# Designing a minibinder against a Mucilaginibacter outer membrane β-barrel protein

The target is an outer membrane protein beta-barrel domain-containing protein from Mucilaginibacter.

Target sequence: MKKLIIIMLAMAGLHANAQTARTSVSAGFELGLPSQSAYKTGVGAALKAETRISGPVAISVTGGISSFGQKVLPTQNAVDLPAVKFIPLKAGARYYSGNFFLEGEAGAAIKTNYDKNTLFAFSIGPGFFIPFDESKQGIEFGIRYENWGNQVKQTGIRIAYRIGW

Starting binder: DSEEEKAYQSLMYLIQYRMMLMMAKMPIESLKLDDPEVLEMYEELKEKYEYFKENGVDEDEHEKFFFNLIGFFIVAFAKKQ

The predicted pose of the binder on its target:
């Protein structure tokens, strides 16, 4: 695993002279690693659209689904509780340096089961884009701090297929 | 129990920090950043990771480390420009 990750990071560096597309859409897998909460690891999927508005700056919108496992108390039977589900909807901005970026987002995370409510969501984190040689499409990887109403604090990890034009 | 849960959570944070260090190292190498401030900030992140590996980490320290990583990227991108 570490060698594969190092190879992927080196390959992204070898494509450092590639410029990202002005406009892109990406769809990807989301992994949520909560901290200090009743939640276990969350999984999900998200769609992102972005467009560059000025030089290295792009704006984005992101929508997705997330499903978090819940911790089972020691006194409960060995039956797992149903997952807690969210729909995050965020707008954001990215600052690019080559294929590397730093992104900030704000919006809402809509809890769709249990005690339904809508939480303010924000995130910040770096990422990078690994282009396929001849196109503006490729793989995007990101890691971010994500906070939903101080109820879900997590490290969000995104791996996405990205198509640009 | 509580001690085992804390050890598990600390391990999960350390895995995340390892990924963050790899993320920080990539622009140094790929963008050929040789600025002393950028390299010092990277070394500070690495030293903090080694400290947490020996001593454990909690949520407050995790958030601080993440925002230190953000600070690294801000400075690295500013120096590249």
């Amino acid at each position: 695993m570490k060698k594969l990750i190092i190879i992927m990071l080196a390959m992204a560096g070898l494509h450092a002279n590639a410029q990202t597309a002005r406009t892109s859409v990406s769809a990807g897998f989301e992994l949520g690693l909560p901290s200090q909460s009743a939640y276990k690891t969350g999984v999900g999927a998200a769609l992102k659209a972005e467009t560059r508005i000025s030089g290295p700056v792009a704006i984005s919108v992101t929508g997705g689904i997330s499903s978090f496992g819940q911790k089972v108390l020691p006194t409960q039977n060995a039956v797992d509780l149903p997952a807690v589900k969210f729909i995050p909807l965020k707008a954001g901005a990215r600052y690019y340096s080559g294929n590397f970026f730093l992104e900030g987002e704000a919006g809402a995370a809509i809890k769709t089961n249990y005690d339904k409510n809508t939480l303010f969501a924000f995130s910040i984190g770096p990422g990078f884009f690994i282009p396929f040689d001849e196109s503006k499409q490729g793989i995007e990887f990101g890691i971010r701090y994500e906070n939903w109403g101080n109820q879900v604090k997590q490290t969000g990890i995104r791996i996405a297929y990205r198509i640009g034009w | 129990d509580s001690e085992e849960e804390k050890a598990y959570q600390s391990l999960m944070y350390l895995i995340q920090y390892r990924m963050m260090l790899m993320m920080a190292k990539m622009p140094i190498e790929s963008l050929k950043l040789d600025d002393p401030e950028v390299l010092e900030m990277y070394e500070e992140l690495k030293e903090k990771y080694e400290y947490f590996k020996e001593n454990g980490v909690d949520e407050d320290e995790h958030e601080k480390f993440f925002f230190n990583l953000i600070g690294f990227f801000i400075v690295a991108f500013a120096k590249k420009q």

Every structure and outcome here is a computed prediction, and none was measured in a laboratory.

## Helix 3 and the target surface

The first step puts arginine in place of the binder's Glu63, tyrosine in place of Phe67 and phenylalanine in place of Leu69. The set is expected to hurt badly. Glu63 forms a salt bridge with target Lys153 and a hydrogen bond with target Tyr145; arginine, with its reversed charge, keeps neither. Position 67 also loses Tyr145, while position 69 stays against target Pro126. Charge repulsion is a plausible cause, though no change is tested alone here.

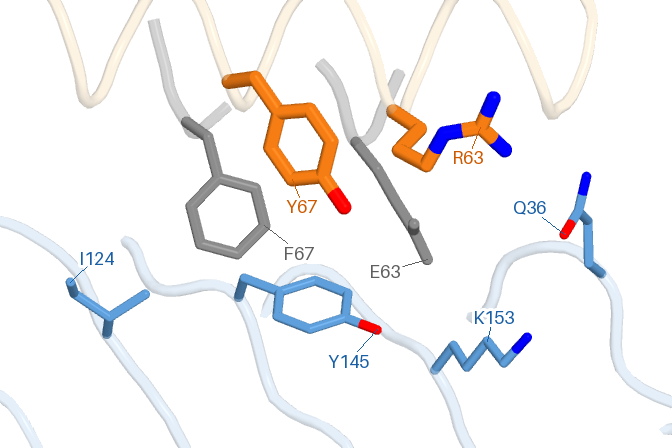
Arginine for Glu63 and tyrosine for Phe67 near target Tyr145 and Lys153, with old side chains gray, new ones orange and target residues blue. The close-ups each come from a single predicted structure, whose polar contacts are dashed; only those that persist from model to model count as bonds in the text.

Tryptophan in place of Glu59 is expected to make little difference, so the starting design remains the current lead. The glutamate's hydrogen bond to target Ser35 and salt bridge to Lys153 disappear, leaving only contact with Gln36. These polar links appear dispensable.

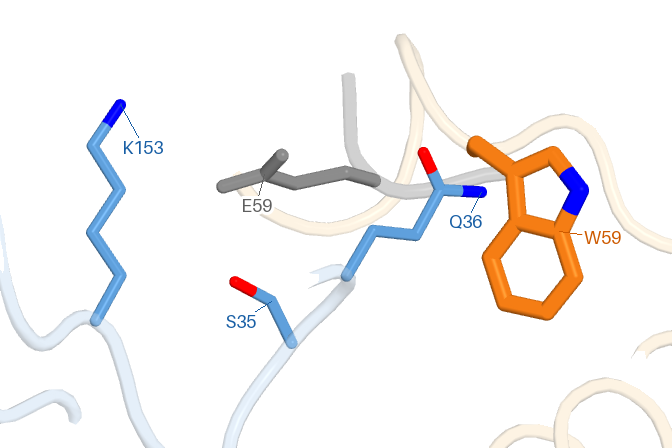
Tryptophan for Glu59, with target Ser35, Gln36 and Lys153.

With serine in place of Ile70, the change is expected to hurt. Isoleucine lies against target Leu102, Ile124 and Gly125. Serine loses Gly125, and binder Glu63 loses its salt bridge. A small polar side chain probably covers this nonpolar patch poorly.

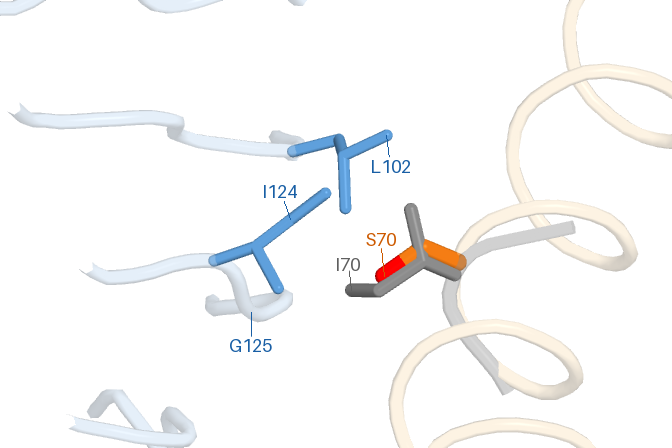
Serine for Ile70 by target Leu102, Ile124 and Gly125, with the old binder overlaid on the new pose.

Tryptophan in place of Phe73 is expected to hurt severely. The larger ring keeps target Pro126 but loses Leu102, and binder Met26 and Leu31 part from target Phe128 and Phe100, respectively. The indole may be too bulky to let its neighbours settle.

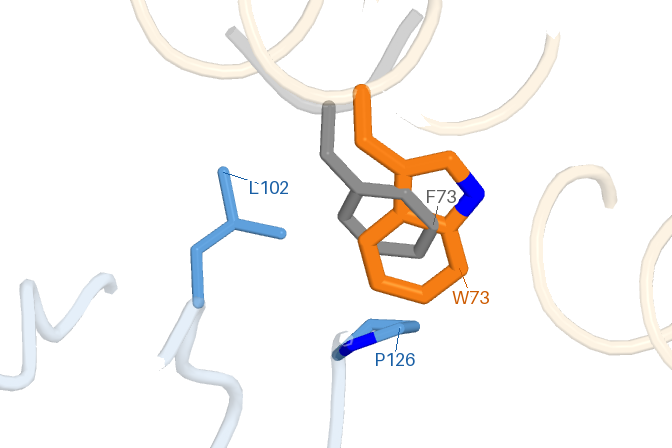
Tryptophan for Phe73, with target Leu102 and Pro126.

## Where helices 1 and 3 meet the strands

Phenylalanine in place of Gln16, on helix 1, is expected to do great harm. Glutamine touches target Leu33 and hydrogen-bonds to Thr155. The ring rests against Ile143 and Thr155 but cannot make that bond, and the binder shifts, with its Tyr13 leaving target Ser35. This site seems to suit a slim, polar side chain.

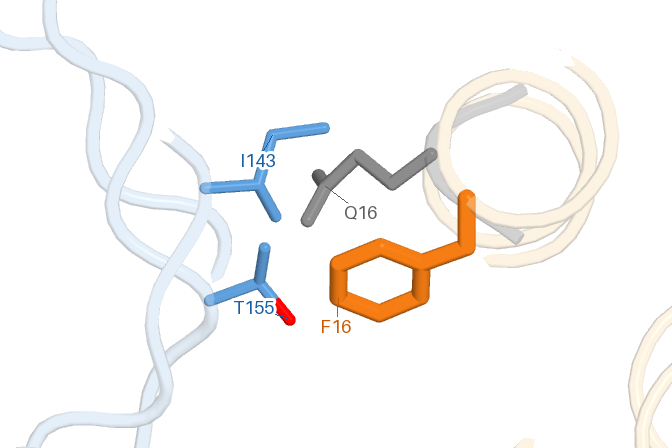
Phenylalanine for Gln16 by target Ile143 and Thr155, with the old binder overlaid on the new pose.

The next step combines asparagine in place of Tyr13 with phenylalanine in place of both Gln16 and Ile70. Together they are expected to hurt considerably. Positions 13 and 16 lose steady contact with the target, while Phe70 meets target Leu102, Glu103 and Ile124. Phe16 is unfavorable alone, so the other changes cannot be judged.

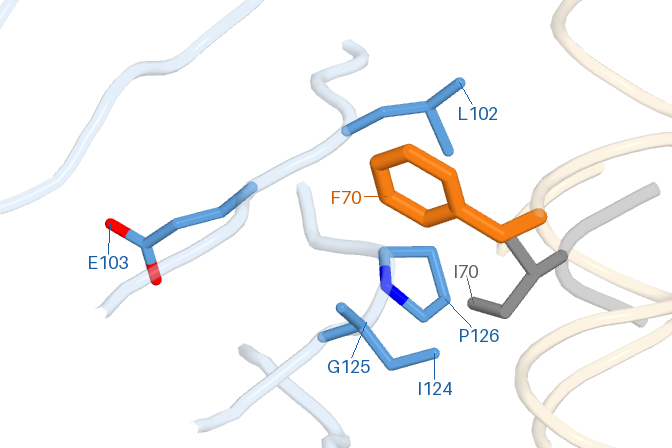
Phenylalanine for Ile70, with target Leu102, Glu103, Ile124, Gly125 and Pro126.

On its own, phenylalanine in place of Leu69 is expected to help, and this design becomes the current lead. Both side chains touch target Pro126, but an aromatic face may fit the proline ring better. Elsewhere, binder Met19 gains target Ile143 and Ile74 gains Leu102, although Ile70 loses Leu102 and Gly125. The first step's loss therefore probably stems from position 63, position 67 or both.

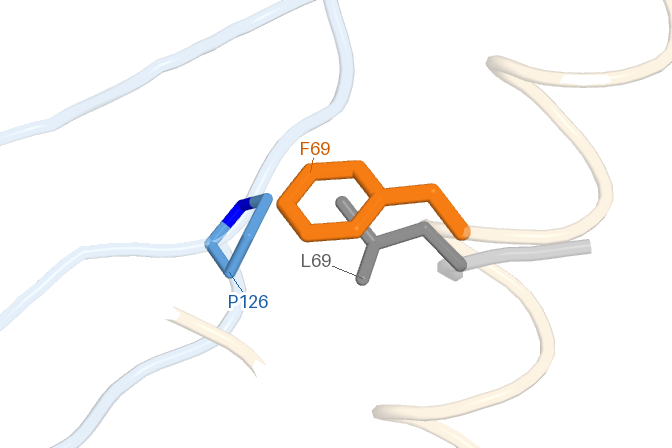
Phenylalanine for Leu69, beside target Pro126.

## The amino terminus and both contact helices

Serine in place of Asp1 is expected to be neutral and is not carried forward. Neither residue holds a steady contact with the target, which probably makes the terminal side chain unimportant.

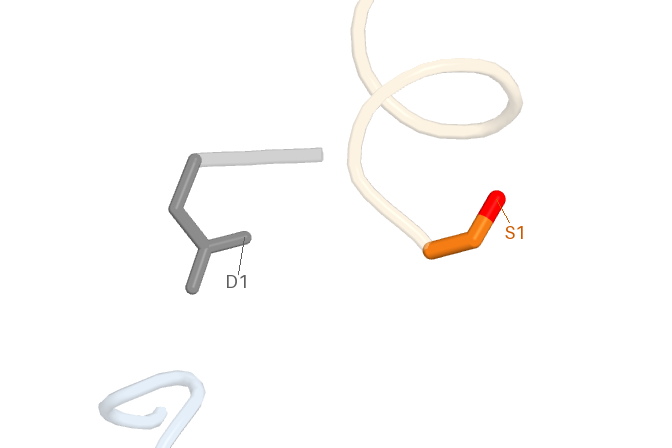
Serine for Asp1, with the old binder overlaid on the new pose and no target residue near enough to draw.

Leucine in place of Glu29, lysine in place of Glu59 and phenylalanine in place of Ile70 are together expected to hurt greatly. Position 29 loses a faint contact with target Leu9, Lys59 stays beside Ser35, and Phe70 adds Leu102 and Gly125. On helix 1, however, Tyr13 leaves target Ser35 and Gln16 leaves Leu33. The ring's bulk or a positive charge near target Lys153 could be responsible.

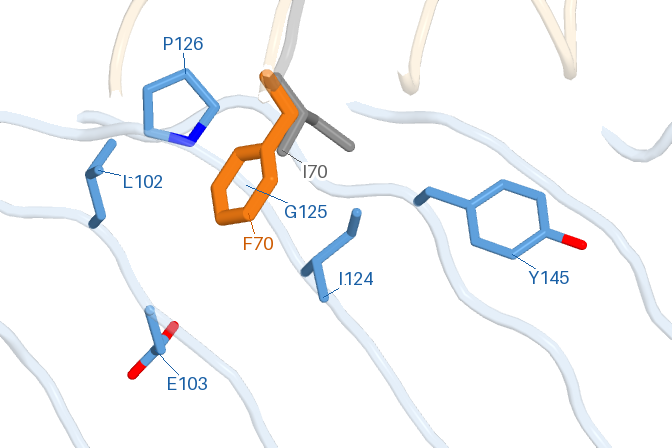
Phenylalanine for Ile70, with target residues including Leu102, Ile124 and Gly125.

Glutamine in place of Met20 is expected to hurt. Methionine only grazes target Ile143, and glutamine makes no steady contact; binder Met26 also loses target Leu9, and Phe66 loses Thr155. The direct contact explains little, though a polar amide may sit poorly in these oily surroundings.

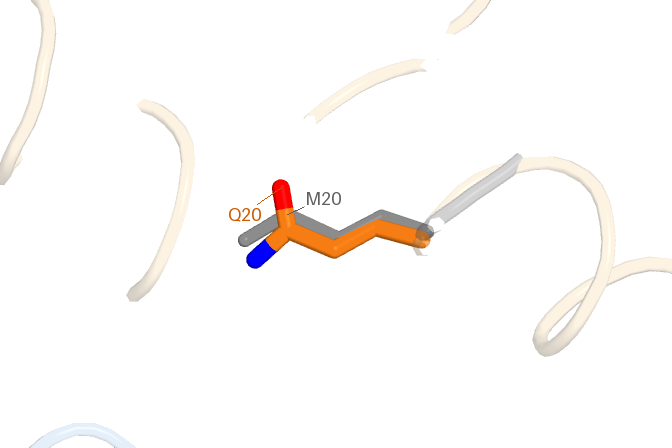
Glutamine for Met20, with the old binder overlaid on the new pose and no target residue within drawing range.

## Around target Phe100 and Pro126

Methionine in place of Ile15, alanine in place of Pro27 and leucine in place of Lys46 are expected to help as a group, and all three join Phe69 in the current lead. Positions 15 and 46 make no steady target contact before or after, and Ala27 touches target Phe100 as proline did. Binder Met20 settles against target Ile143, and Leu31 gains Ser97. Removing a proline may steady helix 1, but no single change can take the credit.

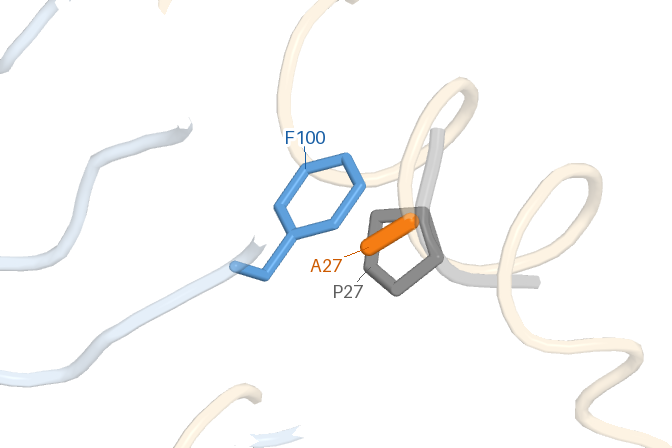
Alanine for Pro27, beside target Phe100.

Next come alanine in place of Glu63, tyrosine in place of Phe69 and glutamine in place of Phe77, a combination expected to hurt sharply. Ala63 gives up target Tyr145 and Lys153, while Tyr69 keeps Pro126. Gln77 gains a hydrogen bond to the backbone of target Tyr95 but loses the ring's contacts with Ser97, Phe101 and Leu102. The losses at either 63 or 77 could explain the result.

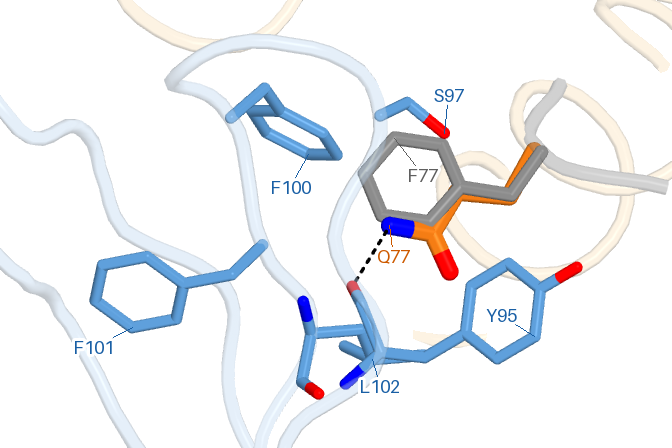
Glutamine for Phe77, with target Tyr95, Ser97, Phe100, Phe101 and Leu102.

Leucine in place of Phe73 is expected to hurt. It keeps target Pro126 and even adds Phe100 and Leu102, but binder Leu31 loses Phe100 and Phe77 loses Ser97. Given the tryptophan result, the site may prefer a flat ring of moderate size.

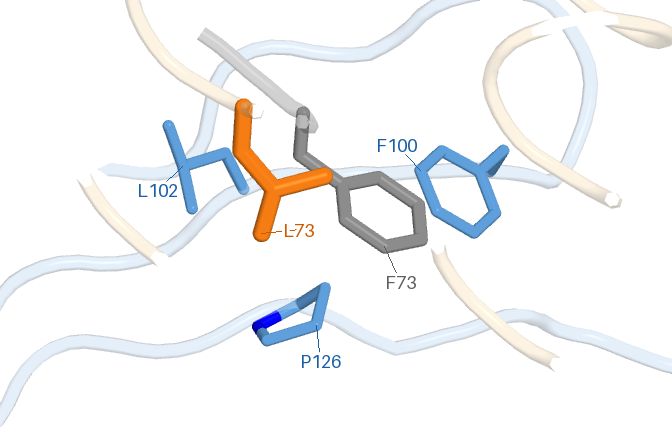
Leucine for Phe73, with target Phe100, Leu102 and Pro126.

## The methionines of helix 1

No real change is expected from leucine in place of Met23. It keeps target Pro126 and Phe128, gives up Gly127, Phe141 and Ile143, and picks up Phe100. Nonpolar character may matter more here than exact shape. The current lead retains methionine.

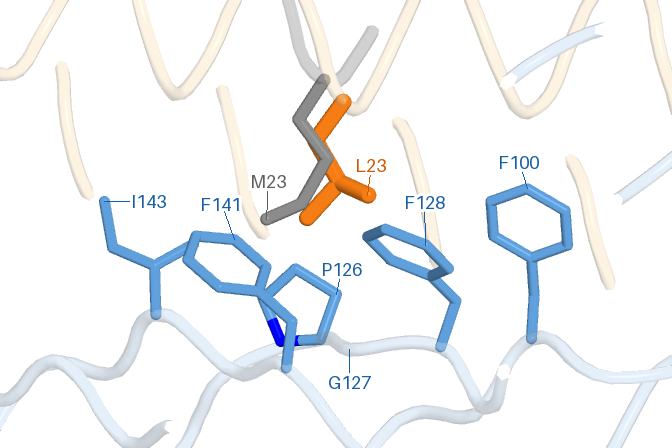
Leucine for Met23, with target Phe100, Pro126, Gly127, Phe128, Phe141 and Ile143.

Leucine in place of Met19 is likewise expected to neither help nor hurt, and is set aside. Methionine lies against target Phe141, Ile143 and Ile157, whereas the shorter leucine only brushes the isoleucines. Close contact here appears to be optional.

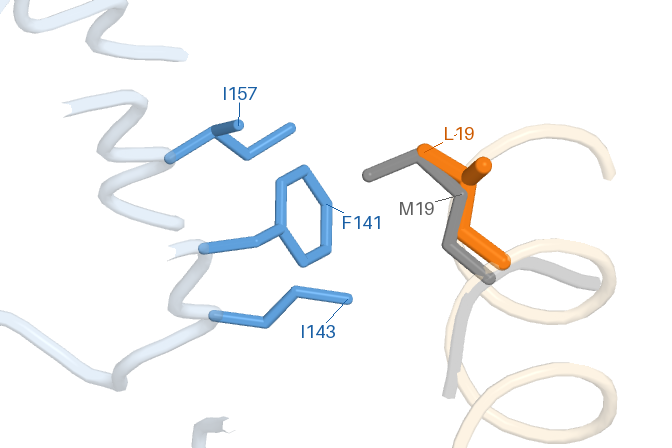
Leucine for Met19, with target Phe141, Ile143 and Ile157.

## The end of helix 1 and the face of helix 3

Arginine in place of Ala27, glutamate in place of Ser30 and leucine in place of Phe73 are expected to hurt substantially. Arg27 hydrogen-bonds to target Ser97, Glu30 trades Phe100 for Ala16, and Leu73 stays on Pro126. The binder shifts, taking its Gln16 off target Leu33 and Met23 off Pro126. Leu73 is unfavorable alone, and charges beside the nonpolar Phe100 may add to the cost.

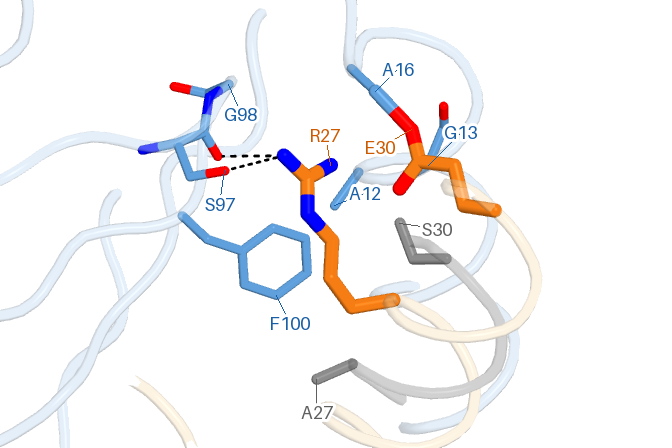
Arginine for Ala27 and glutamate for Ser30, with target residues including Ala16, Ser97 and Phe100.

Tyrosine in place of Phe73 is expected to leave matters much as they are, so phenylalanine stays. The ring keeps target Pro126 and adds Leu102. This supports the inference that a six-membered aromatic ring suits the site, with room for a hydroxyl.

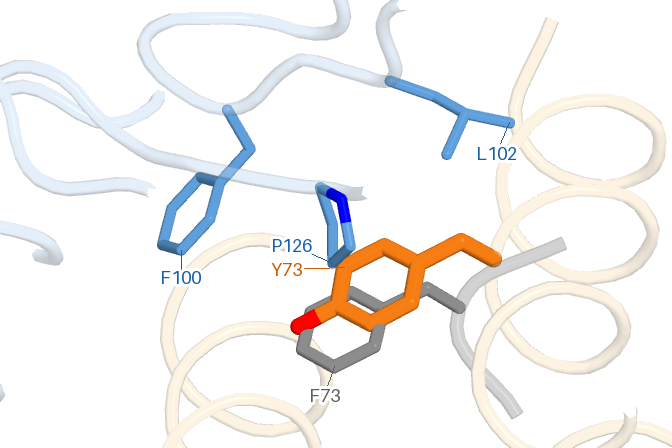
Tyrosine for Phe73, with target Phe100, Leu102 and Pro126.

Phenylalanine in place of Tyr13, asparagine in place of Glu63 and methionine in place of Phe69 are expected to hurt a great deal. Phe13 still touches target Ser35, but Asn63 loses Tyr145 and Lys153, and Met69 loses Pro126. The shorter, uncharged amide and the missing ring are both plausible causes.

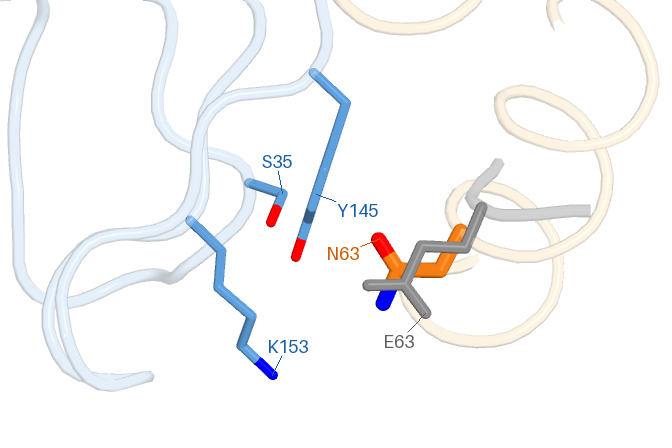
Asparagine for Glu63, with target Ser35, Tyr145 and Lys153.

## What the target asks of a binder

The best design carries Met15, Ala27, Leu46 and Phe69. It is predicted to be far better than the starting binder, and its interface is modelled with confidence.

Final binder: DSEEEKAYQSLMYLMQYRMMLMMAKMAIESLKLDDPEVLEMYEELLEKYEYFKENGVDEDEHEKFFFNFIGFFIVAFAKKQ

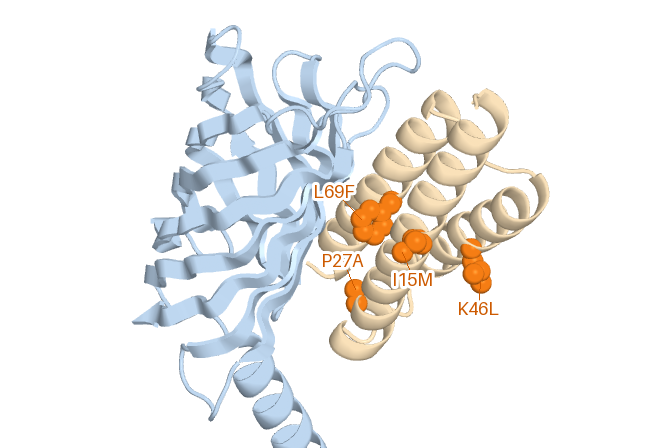
The final complex, with the target pale blue, the binder pale orange and side chains that differ from the start as orange spheres.

The predictions favor a broad nonpolar face against the target's strands. On helix 3, that means phenylalanine at 69 and phenylalanine or tyrosine at 73, both against target Pro126, with isoleucine at 70 against Ile124. Phe77 spans the patch from target Tyr95 to Leu102 and looks worth keeping, though it is never changed alone. On helix 1, methionine is favored at 20, while methionine or leucine serves at 19 and 23.

The polar contacts to preserve are binder Gln16 with target Thr155 and, probably, Glu63 with target Tyr145 and Lys153. Every design lacking Glu63 fares much worse, although each carries other changes. Binder positions 1 and 59 appear more tolerant.

The predictions argue against phenylalanine at 16, glutamine at 20, serine at 70, and tryptophan or leucine at 73. Phenylalanine at 70 and charged residues at 27 and 30 are also suspect, but the evidence comes only from combined changes.